# Minibinder design against a Planctomycetaceae carboxypeptidase regulatory-like domain-containing protein

Target sequence: MFTQTRFKRSFPFLLLCCGSLFLAGCGGGSEEQKQRADITVTVTHAGAPVTEAELRFMMDGKGEGAMGMLNEAGQTELSDVVLGSYIVTVTPPEGTPDNPIPKKDYPNIPQKYRSLKDTPLKADVKAGSNELTFDLKD

Starting binder: PSVKEMAKELRELMKEFLRHPSRFSPEERERLRELKRFFEGAAREGDELAKLMLKVYEWFIRRNAYFLPELA

Modelled complex:
Amino acid sequence: MFTQTRFKRSFPFLLLCCGSLFLAGCGGGSEEQKQRADITVTVTHAGAPVTEAELRFMMDGKGEGAMGMLNEAGQTELSDVVLGSYIVTVTPPEGTPDNPIPKKDYPNIPQKYRSLKDTPLKADVKAGSNELTFDLKD
Amino acid sequence: PSVKEMAKELRELMKEFLRHPSRFSPEERERLRELKRFFEGAAREGDELAKLMLKVYEWFIRRNAYFLPELA
């Protein structure tokens, strides 16, 4: 099992097609390397932490994102997140077919935050420290 | 390999995906397809865990279709 396969090499070396085409950016099989950062996120509602929820960051049209469960302080840390602008959702926990959970109401998470279509939450992830707070409004 | 071992592998792949959805490799995506086929075969033979794991697989793909459109 390969658990250390991510971005381990600082490499300046690109394979260039010398003498091919002057006009084309003929990139050999090189992978695009994107800057990434860590994020600490806190979520509150009515002065209290939101503790039973999944937080999702989704970069529109790019397939980039991150997700995490909020802890008892209403916080999560998202690591190695590509820099850029994200749409953010906060959704109550959902059981899985092999581990269902009882249904209950989550009035501390207004419906608008639970869907990509309706959520007003946005985040910009920048180089360096990213400490974000979202206060959910009724 | 046993259905239990394959179920464990599916759960580990799902966890890995959730950590870094955009870094989930083509090889890992293909492994999800292989596990689906394994569970389909075992479910046809009556294995109840395999039937459940197919439901887990389908739930996972639908929930994460934004990141895994080719599997949805």

All structures and binding changes described here are computational predictions, not experimental observations.

## 1. N64G+Y66F

In binder helix 3, Asn64 hydrogen-bonds to target Arg56, while Tyr66 lies against target Met58 and Gly63 and bonds to the Met59 backbone. Replacing both decreases predicted affinity, so the starting binder remains the working design. Phe66 keeps the packing, but both hydrogen bonds disappear, which probably outweighs a new one between binder His20 and target Ser79. The replacements' separate effects are unknown.

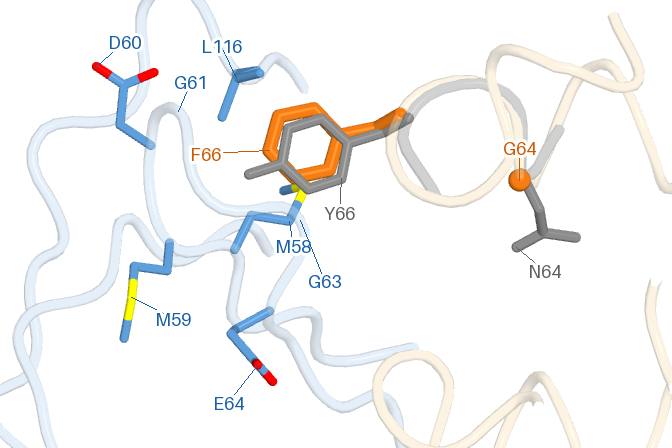
N64G+Y66F near target Met58, Met59 and Gly63, with old side chains gray, new ones orange and target residues blue. These views use one predicted model apiece and draw its polar contacts as dashes; the text goes by what most predictions agree on, which may be fewer bonds.

## 2. F67H

Binder Phe67 rests on target Met58, Gly63, Gly65 and Met67. Histidine here is predicted to be deleterious. It only grazes the patch, suggesting that these methionines and glycines suit a larger, nonpolar ring.

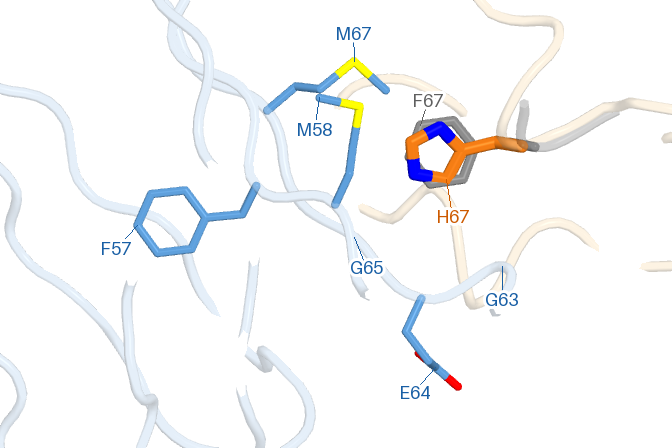
F67H beside target Met58, Gly63, Gly65 and Met67.

## 3. S22Y

Ser22, in the binder loop after helix 1, touches target Glu64. With tyrosine, predicted affinity decreases. Tyr22 hydrogen-bonds to target Arg36 and the Ser79 backbone and contacts Asp80, but binder Arg23 no longer lies against Arg36. The bulky ring may make its contacts at its neighbor's expense.

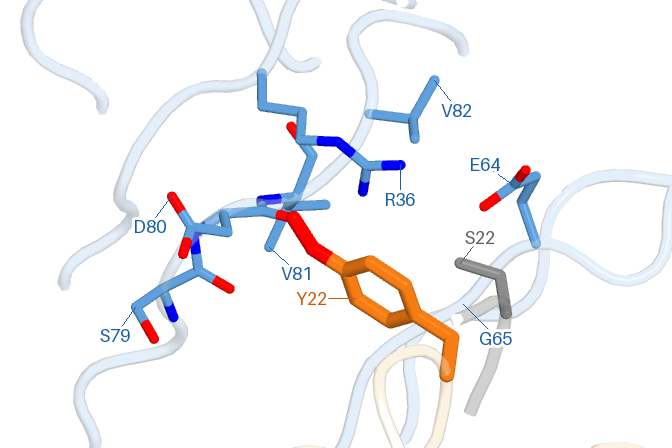
S22Y among target Arg36, Glu64, Ser79 and Asp80.

## 4. W59Y

Binder Trp59 hydrogen-bonds to target Glu94 and covers Thr96 and Pro97. The replacement is predicted to be neutral and is not kept. Tyr59 makes the same contacts, and binder Arg63 gains a hydrogen bond to target Thr91. Either aromatic side chain apparently supplies the flat face and hydrogen-bond donor that suit this loop.

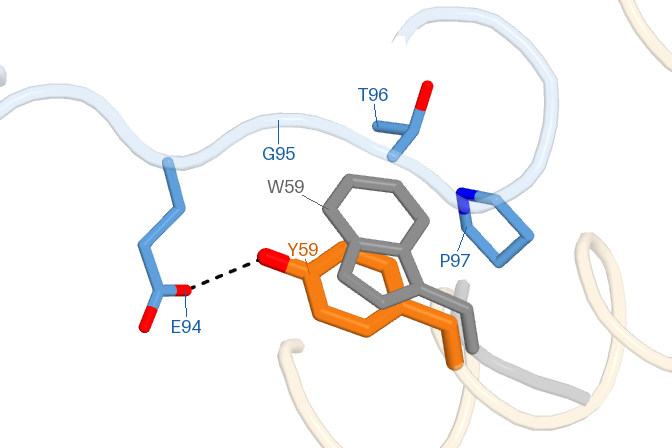
W59Y beside target Glu94, Thr96 and Pro97.

## 5. H20W+V56L

Binder His20 contacts target Asp80, and binder Val56 sits against target Pro97 and Asp98. Predicted affinity is essentially unchanged, and the working design stands. Trp20 only brushes target Ser79 and Asp80, while Leu56 retains Asp98 alone. Both positions may be tolerant, although opposing effects could cancel.

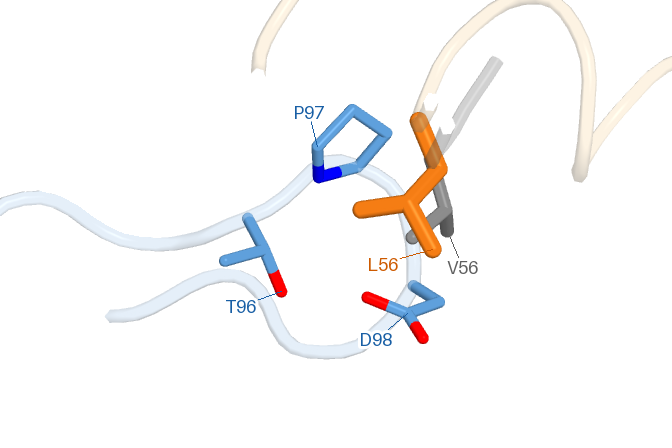
V56L beside target Thr96, Pro97 and Asp98.

## 6. R63Q

Binder Arg63 forms salt bridges with target Glu54 and Glu94, plus a backbone hydrogen bond with the like-charged Arg56. This mutant's predicted affinity decreases. Gln63 makes only marginal contact with Arg56, and binder Trp59 loses its bond to Glu94, though binder Tyr66 gains packing against target Met59. The glutamate pair likely needs a long, positive side chain.

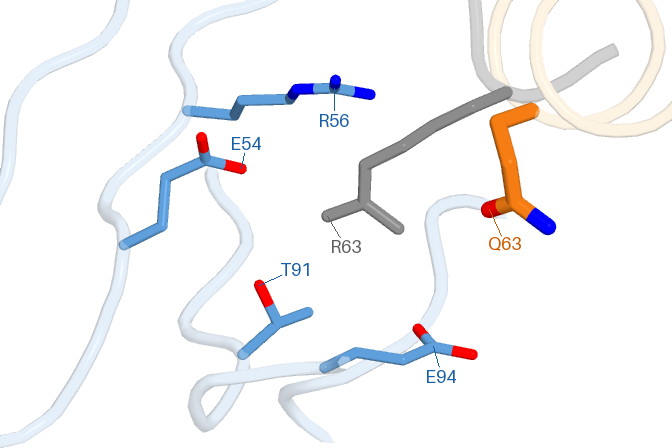
R63Q among target Glu54, Arg56, Thr91 and Glu94.

## 7. R11V+S22L

Arg11 in binder helix 1 forms a salt bridge with target Asp98, and binder Ser22 touches target Glu64. Together the replacements are predicted to be strongly deleterious. The binder cannot be placed reliably, so its new contacts are unknown. Lost charge pairing and added loop bulk are both plausible causes.

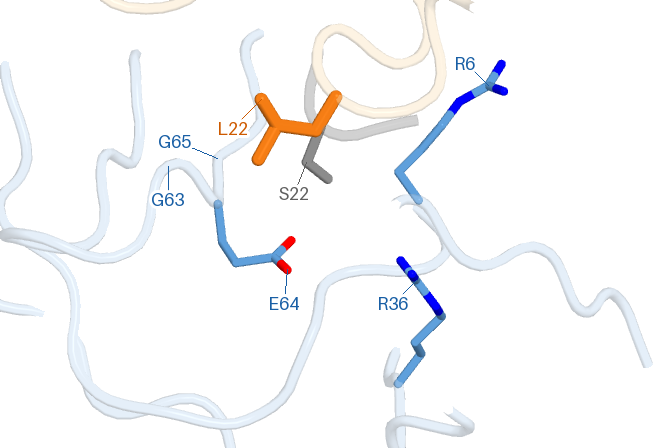
S22L near target Arg36, Glu64 and Gly65.

## 8. H20R+Y66H

Binder His20 lies against target Asp80, while binder Tyr66 contacts target Met58, Gly63 and the Met59 backbone. Predicted affinity increases, and this mutant becomes the working design. Arg20 has no stable partner, but His66 nestles against target Met58, Met59 and Gly63 and hydrogen-bonds to the backbones of Met59, Lys62 and Glu64. Imidazole can both donate and accept hydrogen bonds, which may suit this loop, although the gain cannot be assigned to either replacement alone.

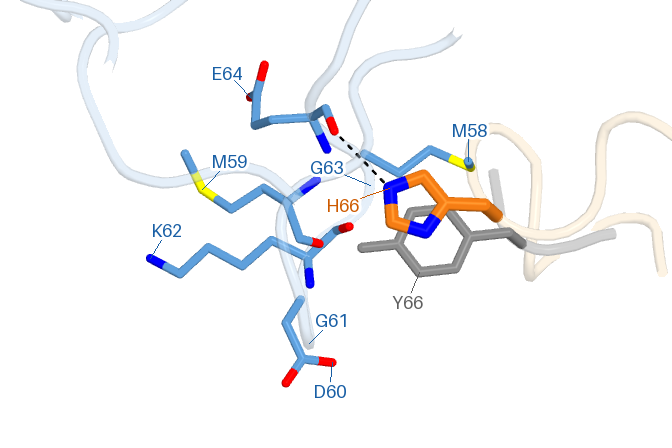
Y66H beside target Met58, Met59, Lys62, Gly63 and Glu64.

## 9. L18R

Leu18 in binder helix 1 leans on target Met67. Arginine is predicted to be beneficial and joins the working design. Arg18 preserves that contact, presumably through its aliphatic stem, and binder Arg63 now also lies against target Arg56. These small differences do not clearly explain the gain.

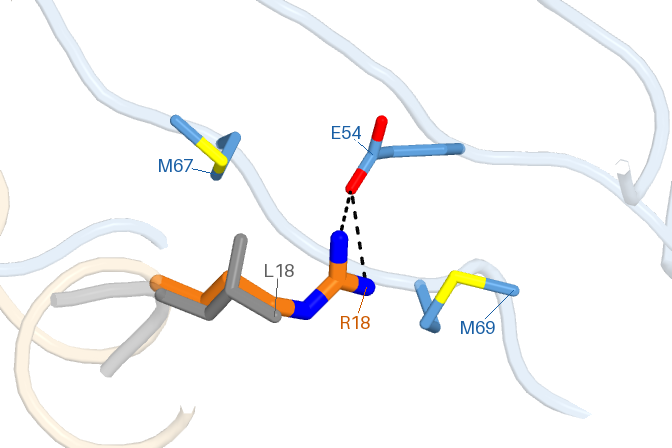
L18R near target Glu54, Met67 and Met69.

## 10. R63G+H66N

Binder Arg63 bridges target Glu54 and Glu94 and contacts Arg56 and Thr91, while binder His66 bonds to the target's Met59–Glu64 loop. Predicted affinity decreases sharply. Gly63 retains only the backbone bond with Arg56, and Asn66 only packing against target Met58. Binder Trp59 also loses its bond to Glu94, and binder Phe67 its contact with Glu64. Dismantling two polar networks at once probably explains the size of the drop.

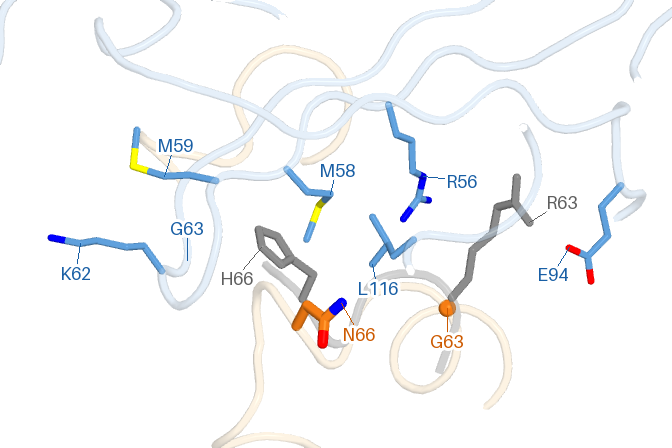
R63G+H66N near target Arg56, Met58, Met59 and Glu94.

## 11. S22R

In the working design, binder Ser22 now hydrogen-bonds to target Arg36 and the Asp80 backbone. The replacement is predicted to be deleterious. Arg22 keeps the backbone bond and touches target Gly65 and Asp80, but brings positive charge close to Arg36. Binder Arg18 and Arg23 lose their packing against target Met67 and Arg36, respectively. As with tyrosine, crowding seems likely, here perhaps compounded by repulsion.

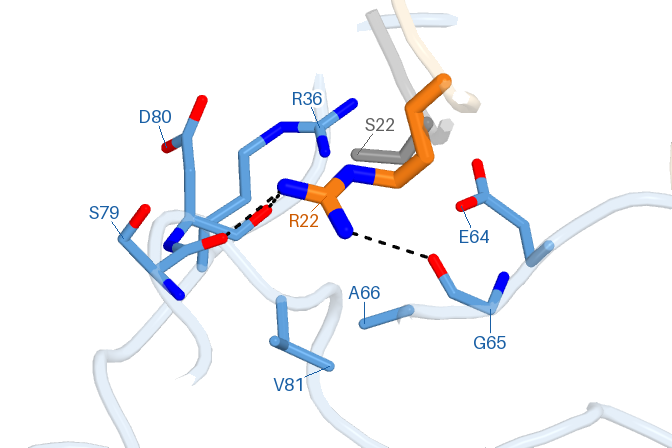
S22R among target Arg36, Gly65 and Asp80.

## 12. R11K+P21D

Binder Arg11 pairs with target Asp98, and binder Pro21 rests on target Ala66 and Met67. Predicted affinity decreases for this mutant. Lys11 preserves the salt bridge, whereas Asp21 only skims target Met67 and Ser79. Binder Ser22 loses its hydrogen bond to target Arg36, and binder Arg23 loses its Arg36 packing and its salt bridge with target Asp80. New contacts form from Arg23 to the Asp80 backbone and from binder Met53 to Asp98. A loop disturbed by losing its rigid proline is a plausible cause, but neither replacement is tested alone.

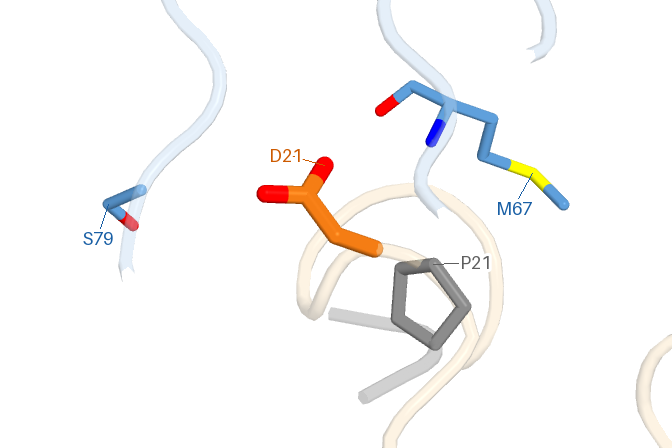
P21D near target Met67 and Ser79, with the old binder superimposed on the new pose.

## 13. K55Y

Lys55 in binder helix 3 lies along target Pro97. Tyrosine at this position is predicted to be deleterious. Its ring still contacts Pro97, but binder Leu52 no longer does, so the wider side chain may displace a useful neighbor.

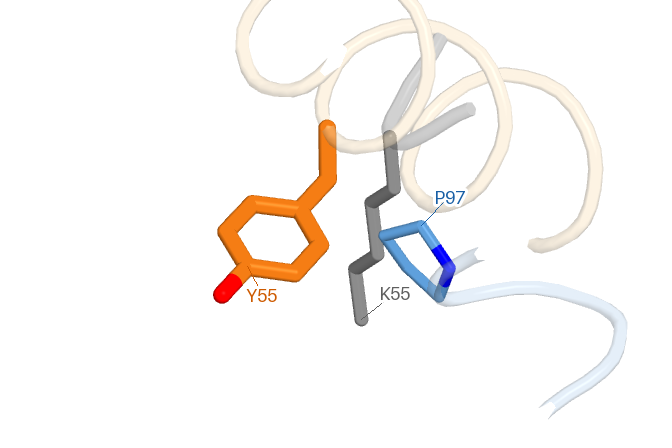
K55Y beside target Pro97.

## 14. R23I

Binder Arg23 lies against target Arg36 and Asp80, close to the former's positive charge and salt-bridged to the latter. Isoleucine decreases predicted affinity. It makes only a glancing contact with Arg36, suggesting that arginine's reach and pairing with Asp80 outweigh any repulsion.

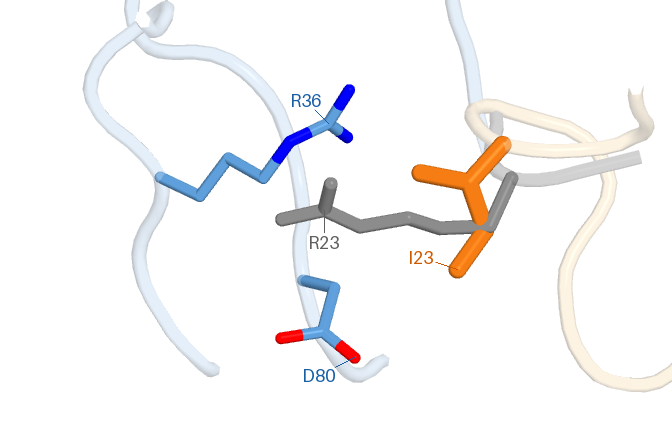
R23I near target Arg36 and Asp80.

## 15. H66S

Binder His66 fits against target Met58, Met59 and Gly63 and hydrogen-bonds to the surrounding loop backbone. The mutant is predicted to be deleterious. Ser66 scarcely reaches target Met58 and Leu116, and the backbone bonds vanish. This single replacement supports a role for His66 itself: serine is polar but apparently too short.

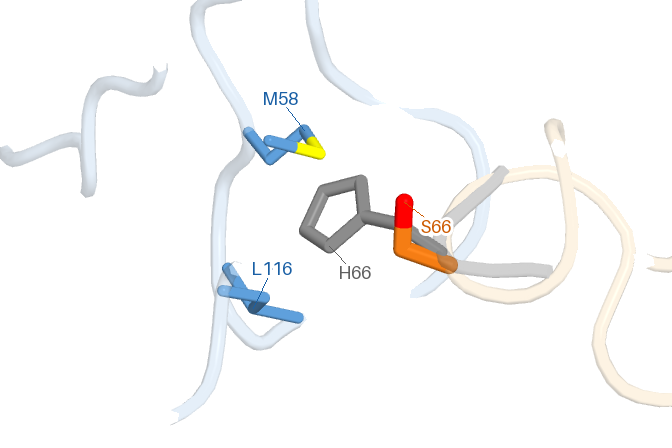
H66S near target Met58 and Leu116, with the old binder superimposed on the new pose.

## 16. E28D

Glu28 in binder helix 2 has no persistent contact with the target. Predicted affinity increases with aspartate, and the replacement is kept. Asp28 also lacks a target partner, but binder Arg20 now lies against target Asp80 and forms a salt bridge with it, while binder Pro21 loses contact with target Met67. An indirect shift of the binder loop may be responsible, though the contacts do not show how it arises.

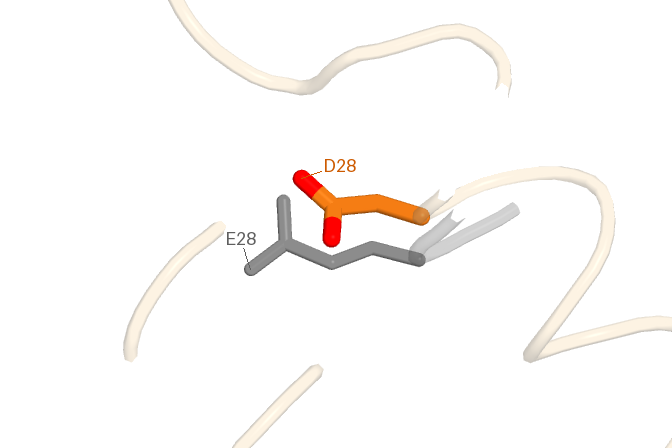
E28D, with no target residue close enough to be drawn.

## Final design and target preferences

The best design carries L18R+H20R+E28D+Y66H. Its predicted affinity is far higher than the starting binder's, and its interface is modelled with confidence.

Final binder: PSVKEMAKELRELMKEFRRRPSRFSPEDRERLRELKRFFEGAAREGDELAKLMLKVYEWFIRRNAHFLPELA

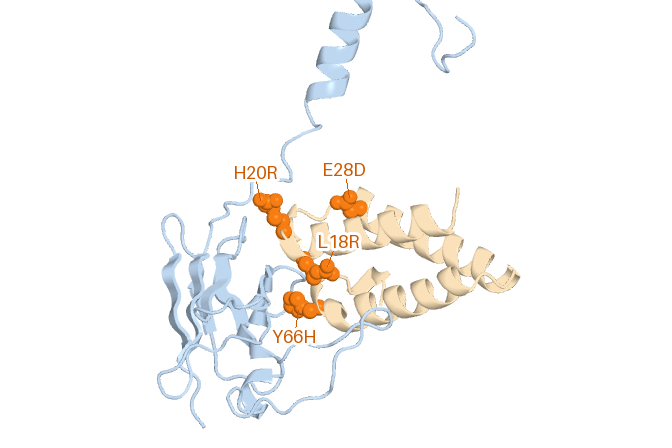
The final complex, with the target pale blue, the binder pale orange and side chains that differ from the start as orange spheres.

The predictions favor a binder anchored through helix 3. Position 63 needs a long, positive side chain for target Glu54 and Glu94, and position 67 a nonpolar ring for the Met58–Met67 patch. Histidine is the favored residue tried at 66, where it reaches the target's loop backbone, while binder Asn64 bonds to target Arg56. Against the target's Glu94–Asp98 loop, position 59 accepts tryptophan or tyrosine, supported by packing from binder Leu52, Lys55 and Val56 and a salt bridge from Arg11.

At the end of helix 1 and in the following loop, the favored arrangement has Phe17 and Arg18 against target Met67, proline at 21, a small serine at 22, and Arg20 and Arg23 paired with target Asp80. Aspartate is preferred over glutamate at 28, despite lying outside the interface. The predictions argue against bulk at 22, tyrosine at 55, histidine at 67, and shorter side chains that give up the salt bridges at 23 and 63 or the backbone hydrogen bonds at 66.